The target was the PpiC domain of the chaperone SurA from Alkalilimnicola ehrlichii.

Target sequence: NQEYRLGHILVATPEAASTAQLEEARERIEQLREQIIAGETDFEGAATAFSDAASAMEGGDLGWRLHSQLPSLFAEAIDEGLQAGEVSGVLQNSSGFHLVKLMD

Starting minibinder: NNEGEPKPYIRMSVIYYDHNNDKRTDIYVVVEEAAKRIAKAAYKAYKAKGYLVEAIRLIPMTLSEAIEEVRKQ

Here is the predicted structure of the unmutated complex.
């Protein structure tokens, strides 16, 4: 049960999101991901500026957490081979669309 | 347009994962003027308890909506 330090970005969707609202949010987080991978913005800067997550106040930094203490959505990204420094594909849950970055 | 009734209250939803890694939502009714300050305090308090805080949503409400929300609790 290893510890991981993840960065996190959320583009939130409302509880009763319409198809259009879901599409808009997906497009927005896909754009953010592309900008981060292209080096146009760094992950922490994008989190601070654009993330709807509470962790935006800390640049998206979730701190060190054991694998068992991570939401399953994020733990699965690690299990599927997310590498240090790498940004995940777009992940979705009831709160909206997420990116995680394995910081160490 | 909904210009008629003011929205001086906020439905604050704290979305977090508890110690069993279960996703939970706690709902608070706060006044609009204090909402950001209370949200920051809640983030720090939930984090200090060991919870992973996913998001804190702040949704404006009219007086009538706030009364209804309190009655649900």
């Amino acid at each position: 049960n290893q510890e991981y330090r993840l960065g996190h970005i959320l583009v939130a969707t409302p509880e009763a999101a319409s198809t259009a609202q879901l599409e808009e949010a997906r497009e927005r987080i896909e754009q953010l991901r592309e900008q981060i991978i292209a080096g146009e913005t760094d992950f922490e800067g994008a989190a601070t500026a654009f993330s709807d997550a509470a962790s935006a106040m800390e640049g998206g930094d979730l701190g060190w957490r054991l694998h068992s203490q991570l939401p399953s959505l994020f733990a699965e990204a690690i299990d599927e081979g997310l590498q240090a420094g790498e940004v995940s594909g777009v992940l979705q849950n009831s709160s909206g669309f997420h990116l995680v970055k394995l910081m160490d | 347009n909904n210009e008629g009734e003011p929205k001086p209250y906020i439905r604050m939803s704290v979305i977090y994962y508890d110690h069993n890694n279960d996703k939970r939502t706690d709902i608070y009714v706060v006044v609009e003027e204090a909402a950001k300050r209370i949200a920051k305090a809640a983030y720090k308090a939930y984090k200090a308890k060991g919870y992973l805080v996913e998001a804190i949503r702040l949704i404006p409400m009219t007086l009538s909506e706030a009364i209804e929300e309190v009655r649900k609790q």

All structures and binding outcomes described here were predicted computationally, not measured.

The first round made the swap E54→L in the binder's third strand. E54 had hydrogen-bonded to target N93 and S95, rested against H98, and paired its backbone with that of target A54. The swap was disfavored by the calculation, and the starting design remained the parent. Leucine kept the backbone pairing and touched target L10, while binder N21 gained a hydrogen bond to the backbone of target S68. The contacts with N93, S95 and H98 were gone, however, and a nonpolar contact was probably poor compensation for the carboxylate's hydrogen bonds.

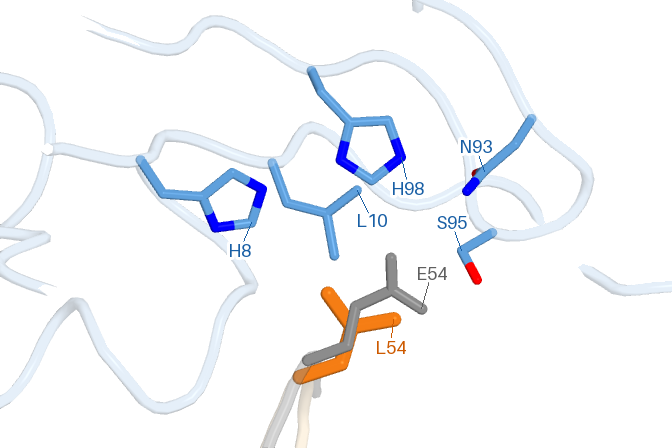
E54→L near target L10, N93, S95 and H98, with the old side chain in gray, the new one in orange and target residues in blue. In every panel, a dashed line is a polar contact in that particular model; the text counts only contacts that most of the models share.

Next came K23→S in the second strand, where the lysine had hydrogen-bonded to S94 and S95 in a target loop. The prediction was essentially unchanged, so the parent stayed. Serine, presumably too short to reach the loop, made no lasting contact. The lysine's bonds seemed to have been worth little, perhaps because holding a flexible, well-solvated side chain in place has its own cost.

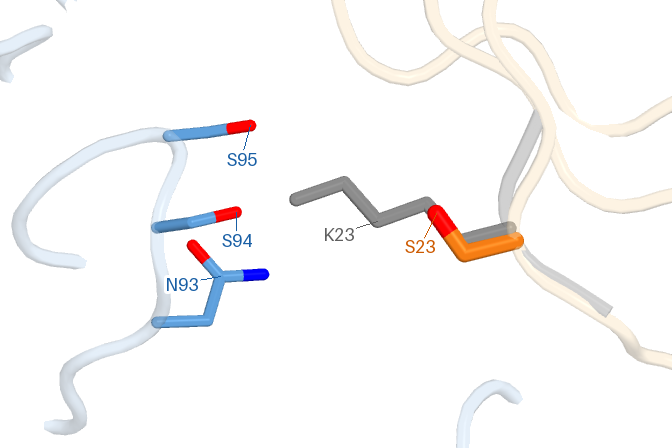
K23→S beside target N93, S94 and S95.

K23→R replaced the same lysine, again the partner of target S94 and S95. This came out ahead in the prediction and became the parent. Arginine bonded to the same serines, and binder N21 picked up a hydrogen bond to the backbone of target S68. The flat guanidinium group, with its several donors, may have fitted the loop better than lysine's amine, although the unchanged partners left that uncertain.

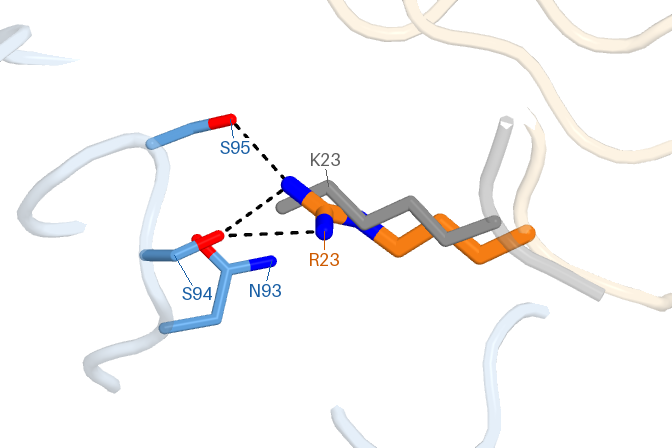
K23→R with target N93, S94 and S95.

The following round tried E54→M, replacing the glutamate that met target N93, S95 and H98 and paired with the A54 backbone. The result was a large predicted loss, and the swap was dropped. The binder could no longer be placed reliably on the target. Methionine has the reach of glutamate but little capacity for hydrogen bonding, so, as with leucine, the missing polar tip was the likely problem.

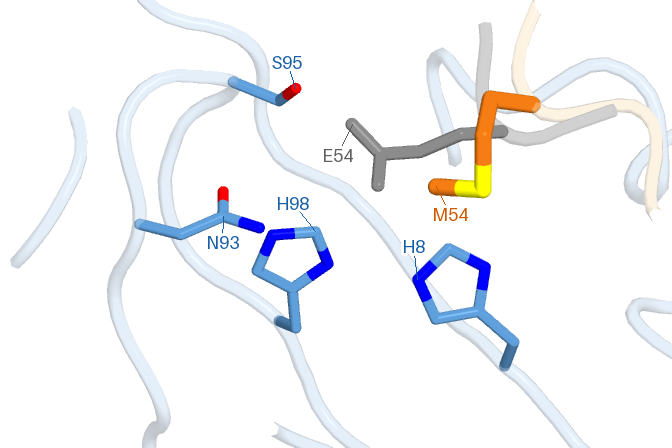
E54→M among target H8, N93, S95 and H98.

L52→Y changed a third-strand leucine that lay against target R65 and P71. The calculation strongly disfavored it, and the parent was kept. No dependable binding arrangement emerged. Leucine suits a proline ring and the hydrocarbon stem of an arginine, and the longer, rigid tyrosine may not have fitted the same space.

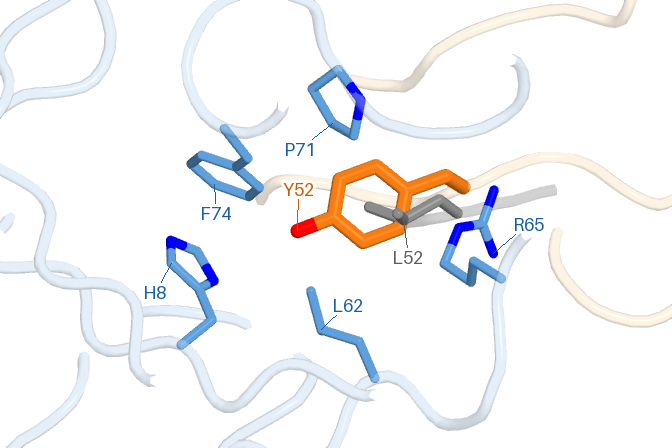
L52→Y near target L62, R65, P71 and F74.

On the binder's first helix, K47→A removed the lysine that formed a salt bridge with target E58. The variant came out behind in the prediction and was set aside. Alanine had no persistent contact with the target, which suggested that the charge pair between the helices had been contributing.

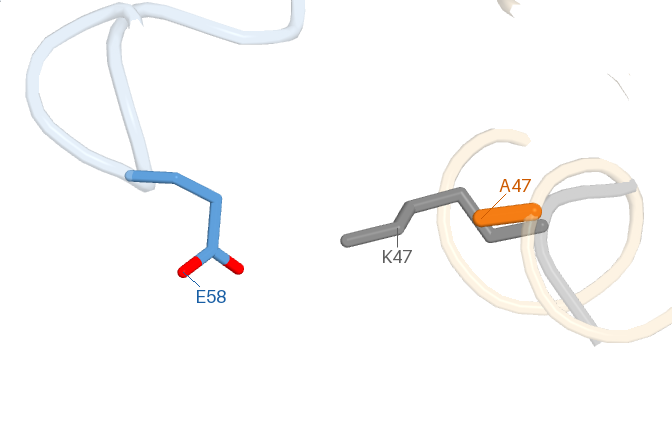
K47→A opposite target E58.

V53→A trimmed a third-strand valine that sat against target A54. The calculation was about indifferent, and valine was retained. Alanine only grazed A54, while binder R57 gained a hydrogen bond to the backbone of target S95. Either the valine's contact mattered little or the new bond offset its weakening.

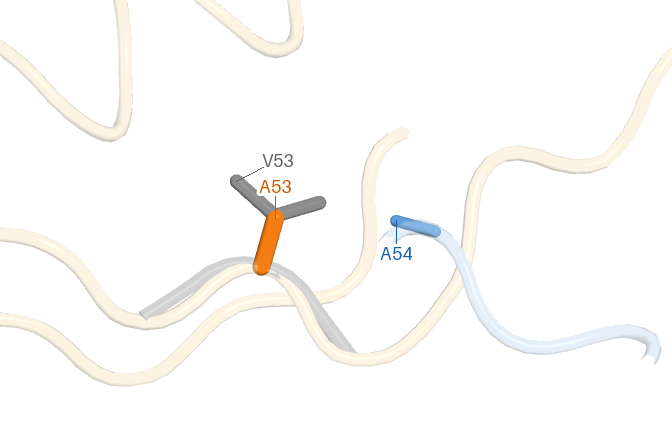
V53→A next to target A54.

V53→I enlarged that valine, the neighbor of target A54, by one carbon. A predicted loss followed, leaving the parent as it was. Despite its extra size, isoleucine held no regular contact with the target. Since alanine had been tolerated, the position seemed to have little room beyond valine, and added bulk may have disturbed the local fit.

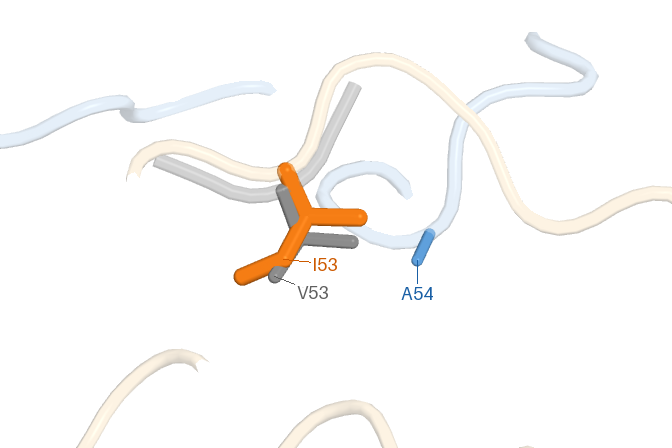
V53→I with target A54.

Y43→E altered a first-helix tyrosine that covered target A54, S55, M57 and E58 and hydrogen-bonded to E58. It fell far behind in the prediction and was not kept. The modelled complex had no trustworthy orientation. The swap took away a broad aromatic surface and put a negative charge near target E58, and either change could have been responsible.

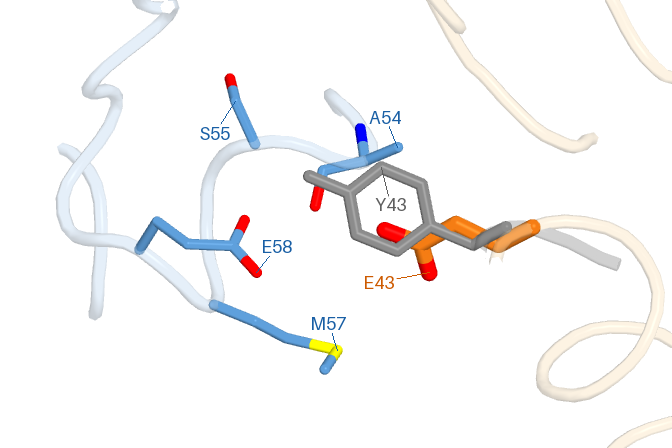
Y43→E facing target A54, S55, M57 and E58.

In the second strand, N21→L replaced an asparagine that hydrogen-bonded to the backbone of target S68 and L70 and touched Q69. There was no appreciable predicted gain or loss, so asparagine stayed. Leucine lay against Q69 and L70, and binder R57 gained a bond to the backbone of target S95. These contacts apparently made up for the lost hydrogen bonds, with a side chain of similar size occupying the site.

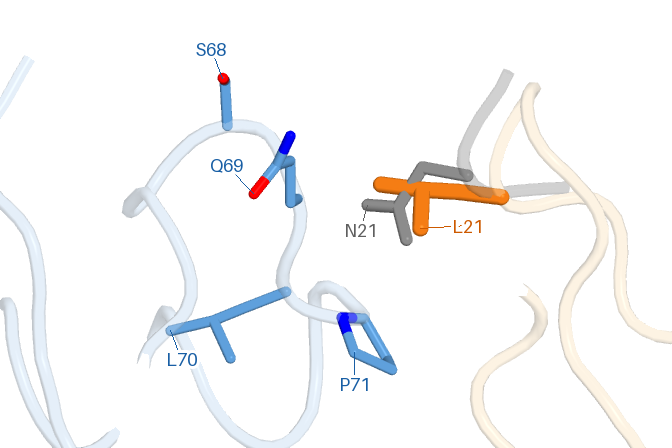
N21→L alongside target S68, Q69, L70 and P71.

E54→Y put an aromatic ring in place of the glutamate that engaged target N93, S95, H98 and the A54 backbone. This was heavily disfavored by the calculation and discarded. Where the binder would sit became uncertain. Tyrosine can hydrogen-bond, but its neutral hydroxyl at the end of a bulky ring was probably no substitute for a carboxylate.

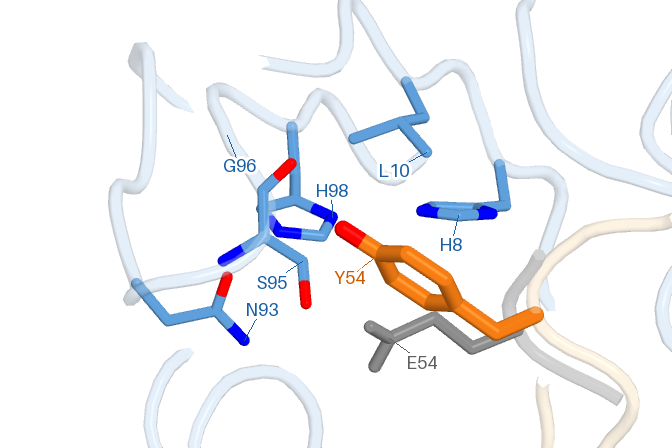
E54→Y near target L10, N93, S95 and H98.

V53→Q introduced a longer, polar side chain where valine met target A54. The predicted loss was large, and the parent held. Glutamine still touched A54, and binder R57 gained a bond to the backbone of target S95, so the contacts did not explain the result. It was at least consistent with a preference for small nonpolar residues here.

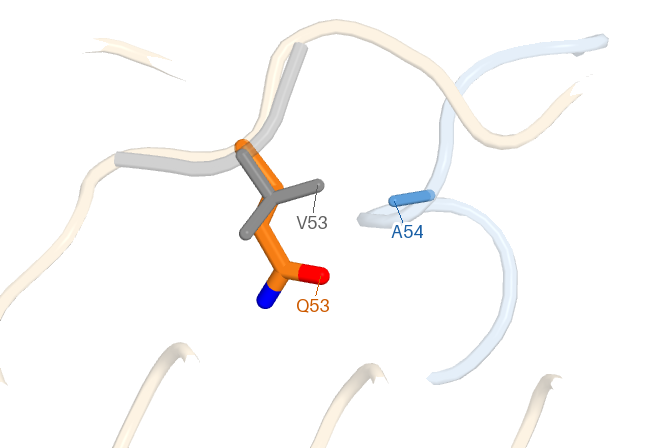
V53→Q beside target A54.

Further along the third strand, R57→G removed an arginine that hydrogen-bonded to the backbone of target T13 and S94. The calculation disfavored the swap, and arginine was kept. Glycine made no sustained contact with the target. The lost bonds to the target's loops were a plausible cause, and glycine's flexibility may also have loosened the strand.

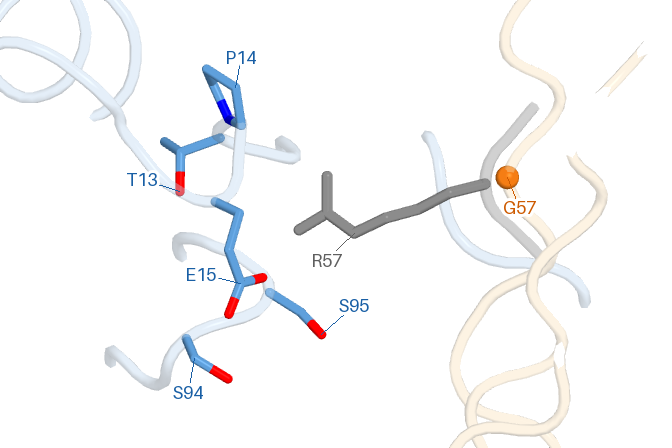
R57→G near target T13, E15, S94 and S95.

A55→M lengthened a third-strand alanine that only brushed target L10 and A54. It was favored by the calculation and joined R23 in the new parent. Methionine settled against target L10, A12 and S95, although binder N21 lost its bond to the backbone of target S68. The flexible nonpolar chain probably covered a hydrophobic patch on the target's strand that alanine had been too short to fill.

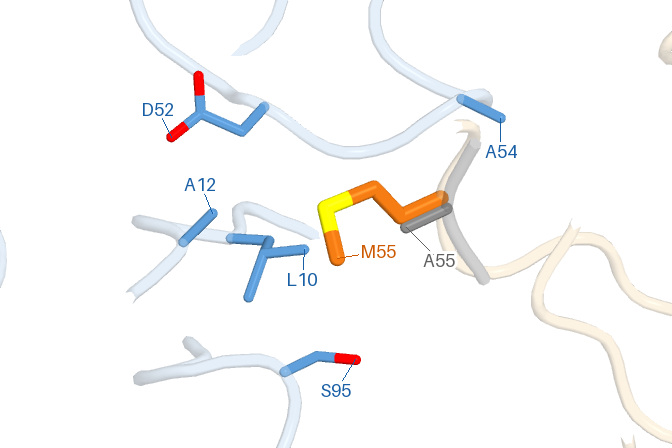
A55→M with target L10, A12, D52, A54 and S95.

R57→M was tried on this parent, in which the arginine hydrogen-bonded to the backbone of target T13. The variant came out behind in the prediction and went no further. Methionine found no stable partner. Binder G50 gained a backbone hydrogen bond to target R65, but binder E54 lost contact with H98, and binder M55 with A12 and S95. Taken with the glycine result, this suggested that arginine's donor group helped seat the strand and that length alone was not enough.

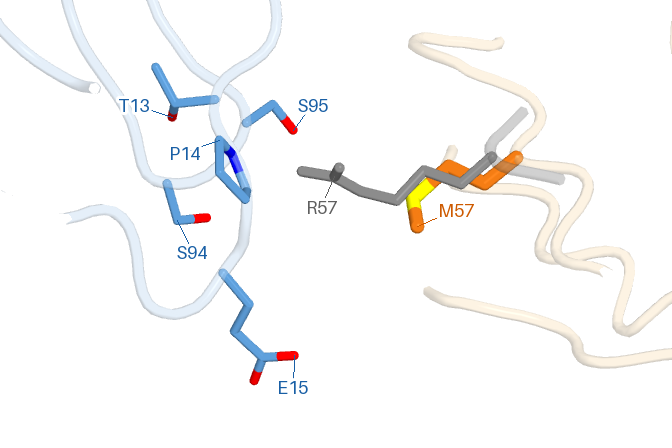
R57→M beside target T13, P14, E15 and S94.

E54→Q exchanged acid for amide in the residue that bonded to target N93 and S95, touched H98 and paired with the A54 backbone. The calculation gave a large predicted loss, and glutamate remained. No convincing complex emerged. Glutamine has nearly the same shape, but is neutral and has a donor in place of one accepting oxygen. Every replacement tried here had lacked the carboxylate, which pointed to that group as the feature that mattered.

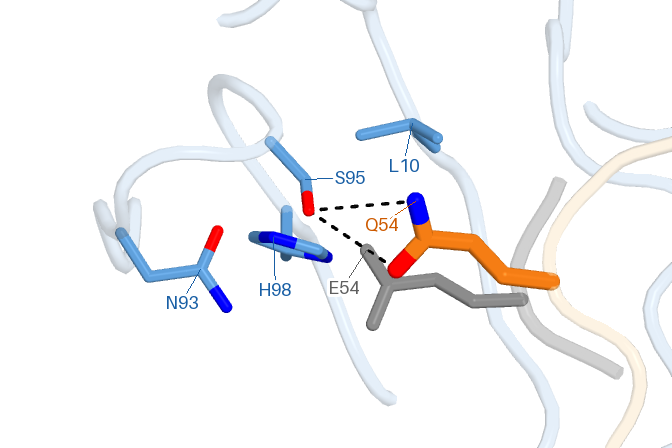
E54→Q among target L10, N93, S95 and H98.

M55→I placed a branched side chain where methionine met target L10, A12 and S95. It came out about level in the prediction, and the parent kept methionine. Isoleucine touched L10 and D52, while binder N21 gained contact with target Q69. Substantial nonpolar contact with L10, which both side chains offered, seemed more important than the exact shape.

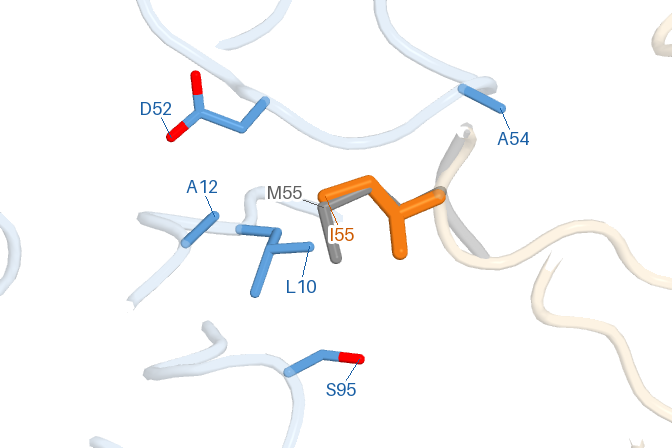
M55→I with target L10, A12, D52 and S95.

L52→R brought a positive charge to the position where leucine rested on target R65 and P71. The swap was sharply disfavored by the calculation and was not adopted. No credible docked arrangement was found. Repulsion from R65 may have contributed, but neutral tyrosine had also fared badly, so the simpler inference was that this site preferred a compact nonpolar residue.

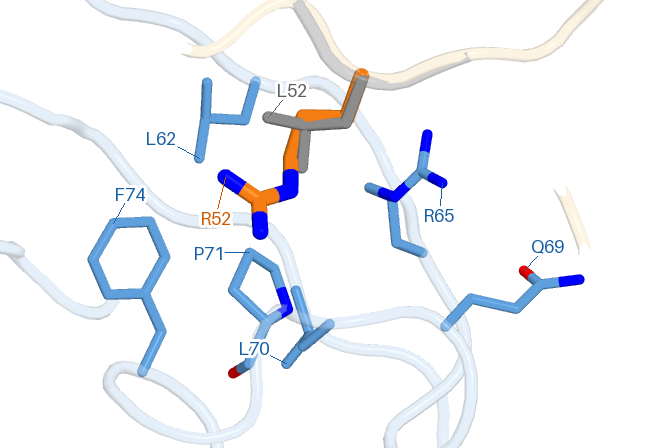
L52→R overlaid on the parent's pose, near target L62, R65, P71 and F74.

The best design overall carried K23→R and A55→M. It came out far ahead of the start in the prediction, with a confidently modelled interface.

Final minibinder: NNEGEPKPYIRMSVIYYDHNNDRRTDIYVVVEEAAKRIAKAAYKAYKAKGYLVEMIRLIPMTLSEAIEEVRKQ

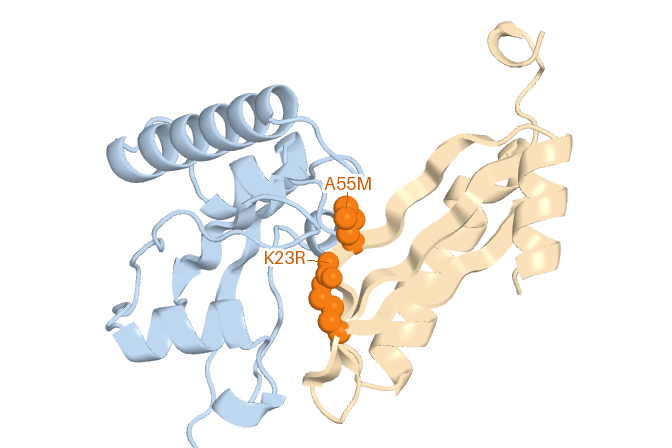
The whole final complex, with the target in pale blue, the binder in pale orange and the side chains that differ from the start as orange spheres.

Against this target, the predictions favored an interface built on the binder's third strand. It needed leucine at 52 against target R65 and P71, a small nonpolar residue at 53, and glutamate at 54, bonding to target N93 and S95 while its backbone paired with target A54. Methionine or isoleucine suited 55, over target L10, and arginine suited 57, reaching the target T13 backbone. On the binder's helix, the predictions favored Y43 across target A54, M57 and E58, with K47 opposite the E58 charge. Arginine was preferred at binder position 23, by target S94 and S95, while 21 accepted asparagine or leucine. Binder R11, Y17 and K40 also met target E15, P71 and M57, respectively, but were never varied.

The swaps to avoid, as predicted, were those that removed the carboxylate at 54, put a larger aromatic or charged residue at 52, went beyond valine in size at 53, made 43 acidic, or stripped the basic side chain from 47 or 57.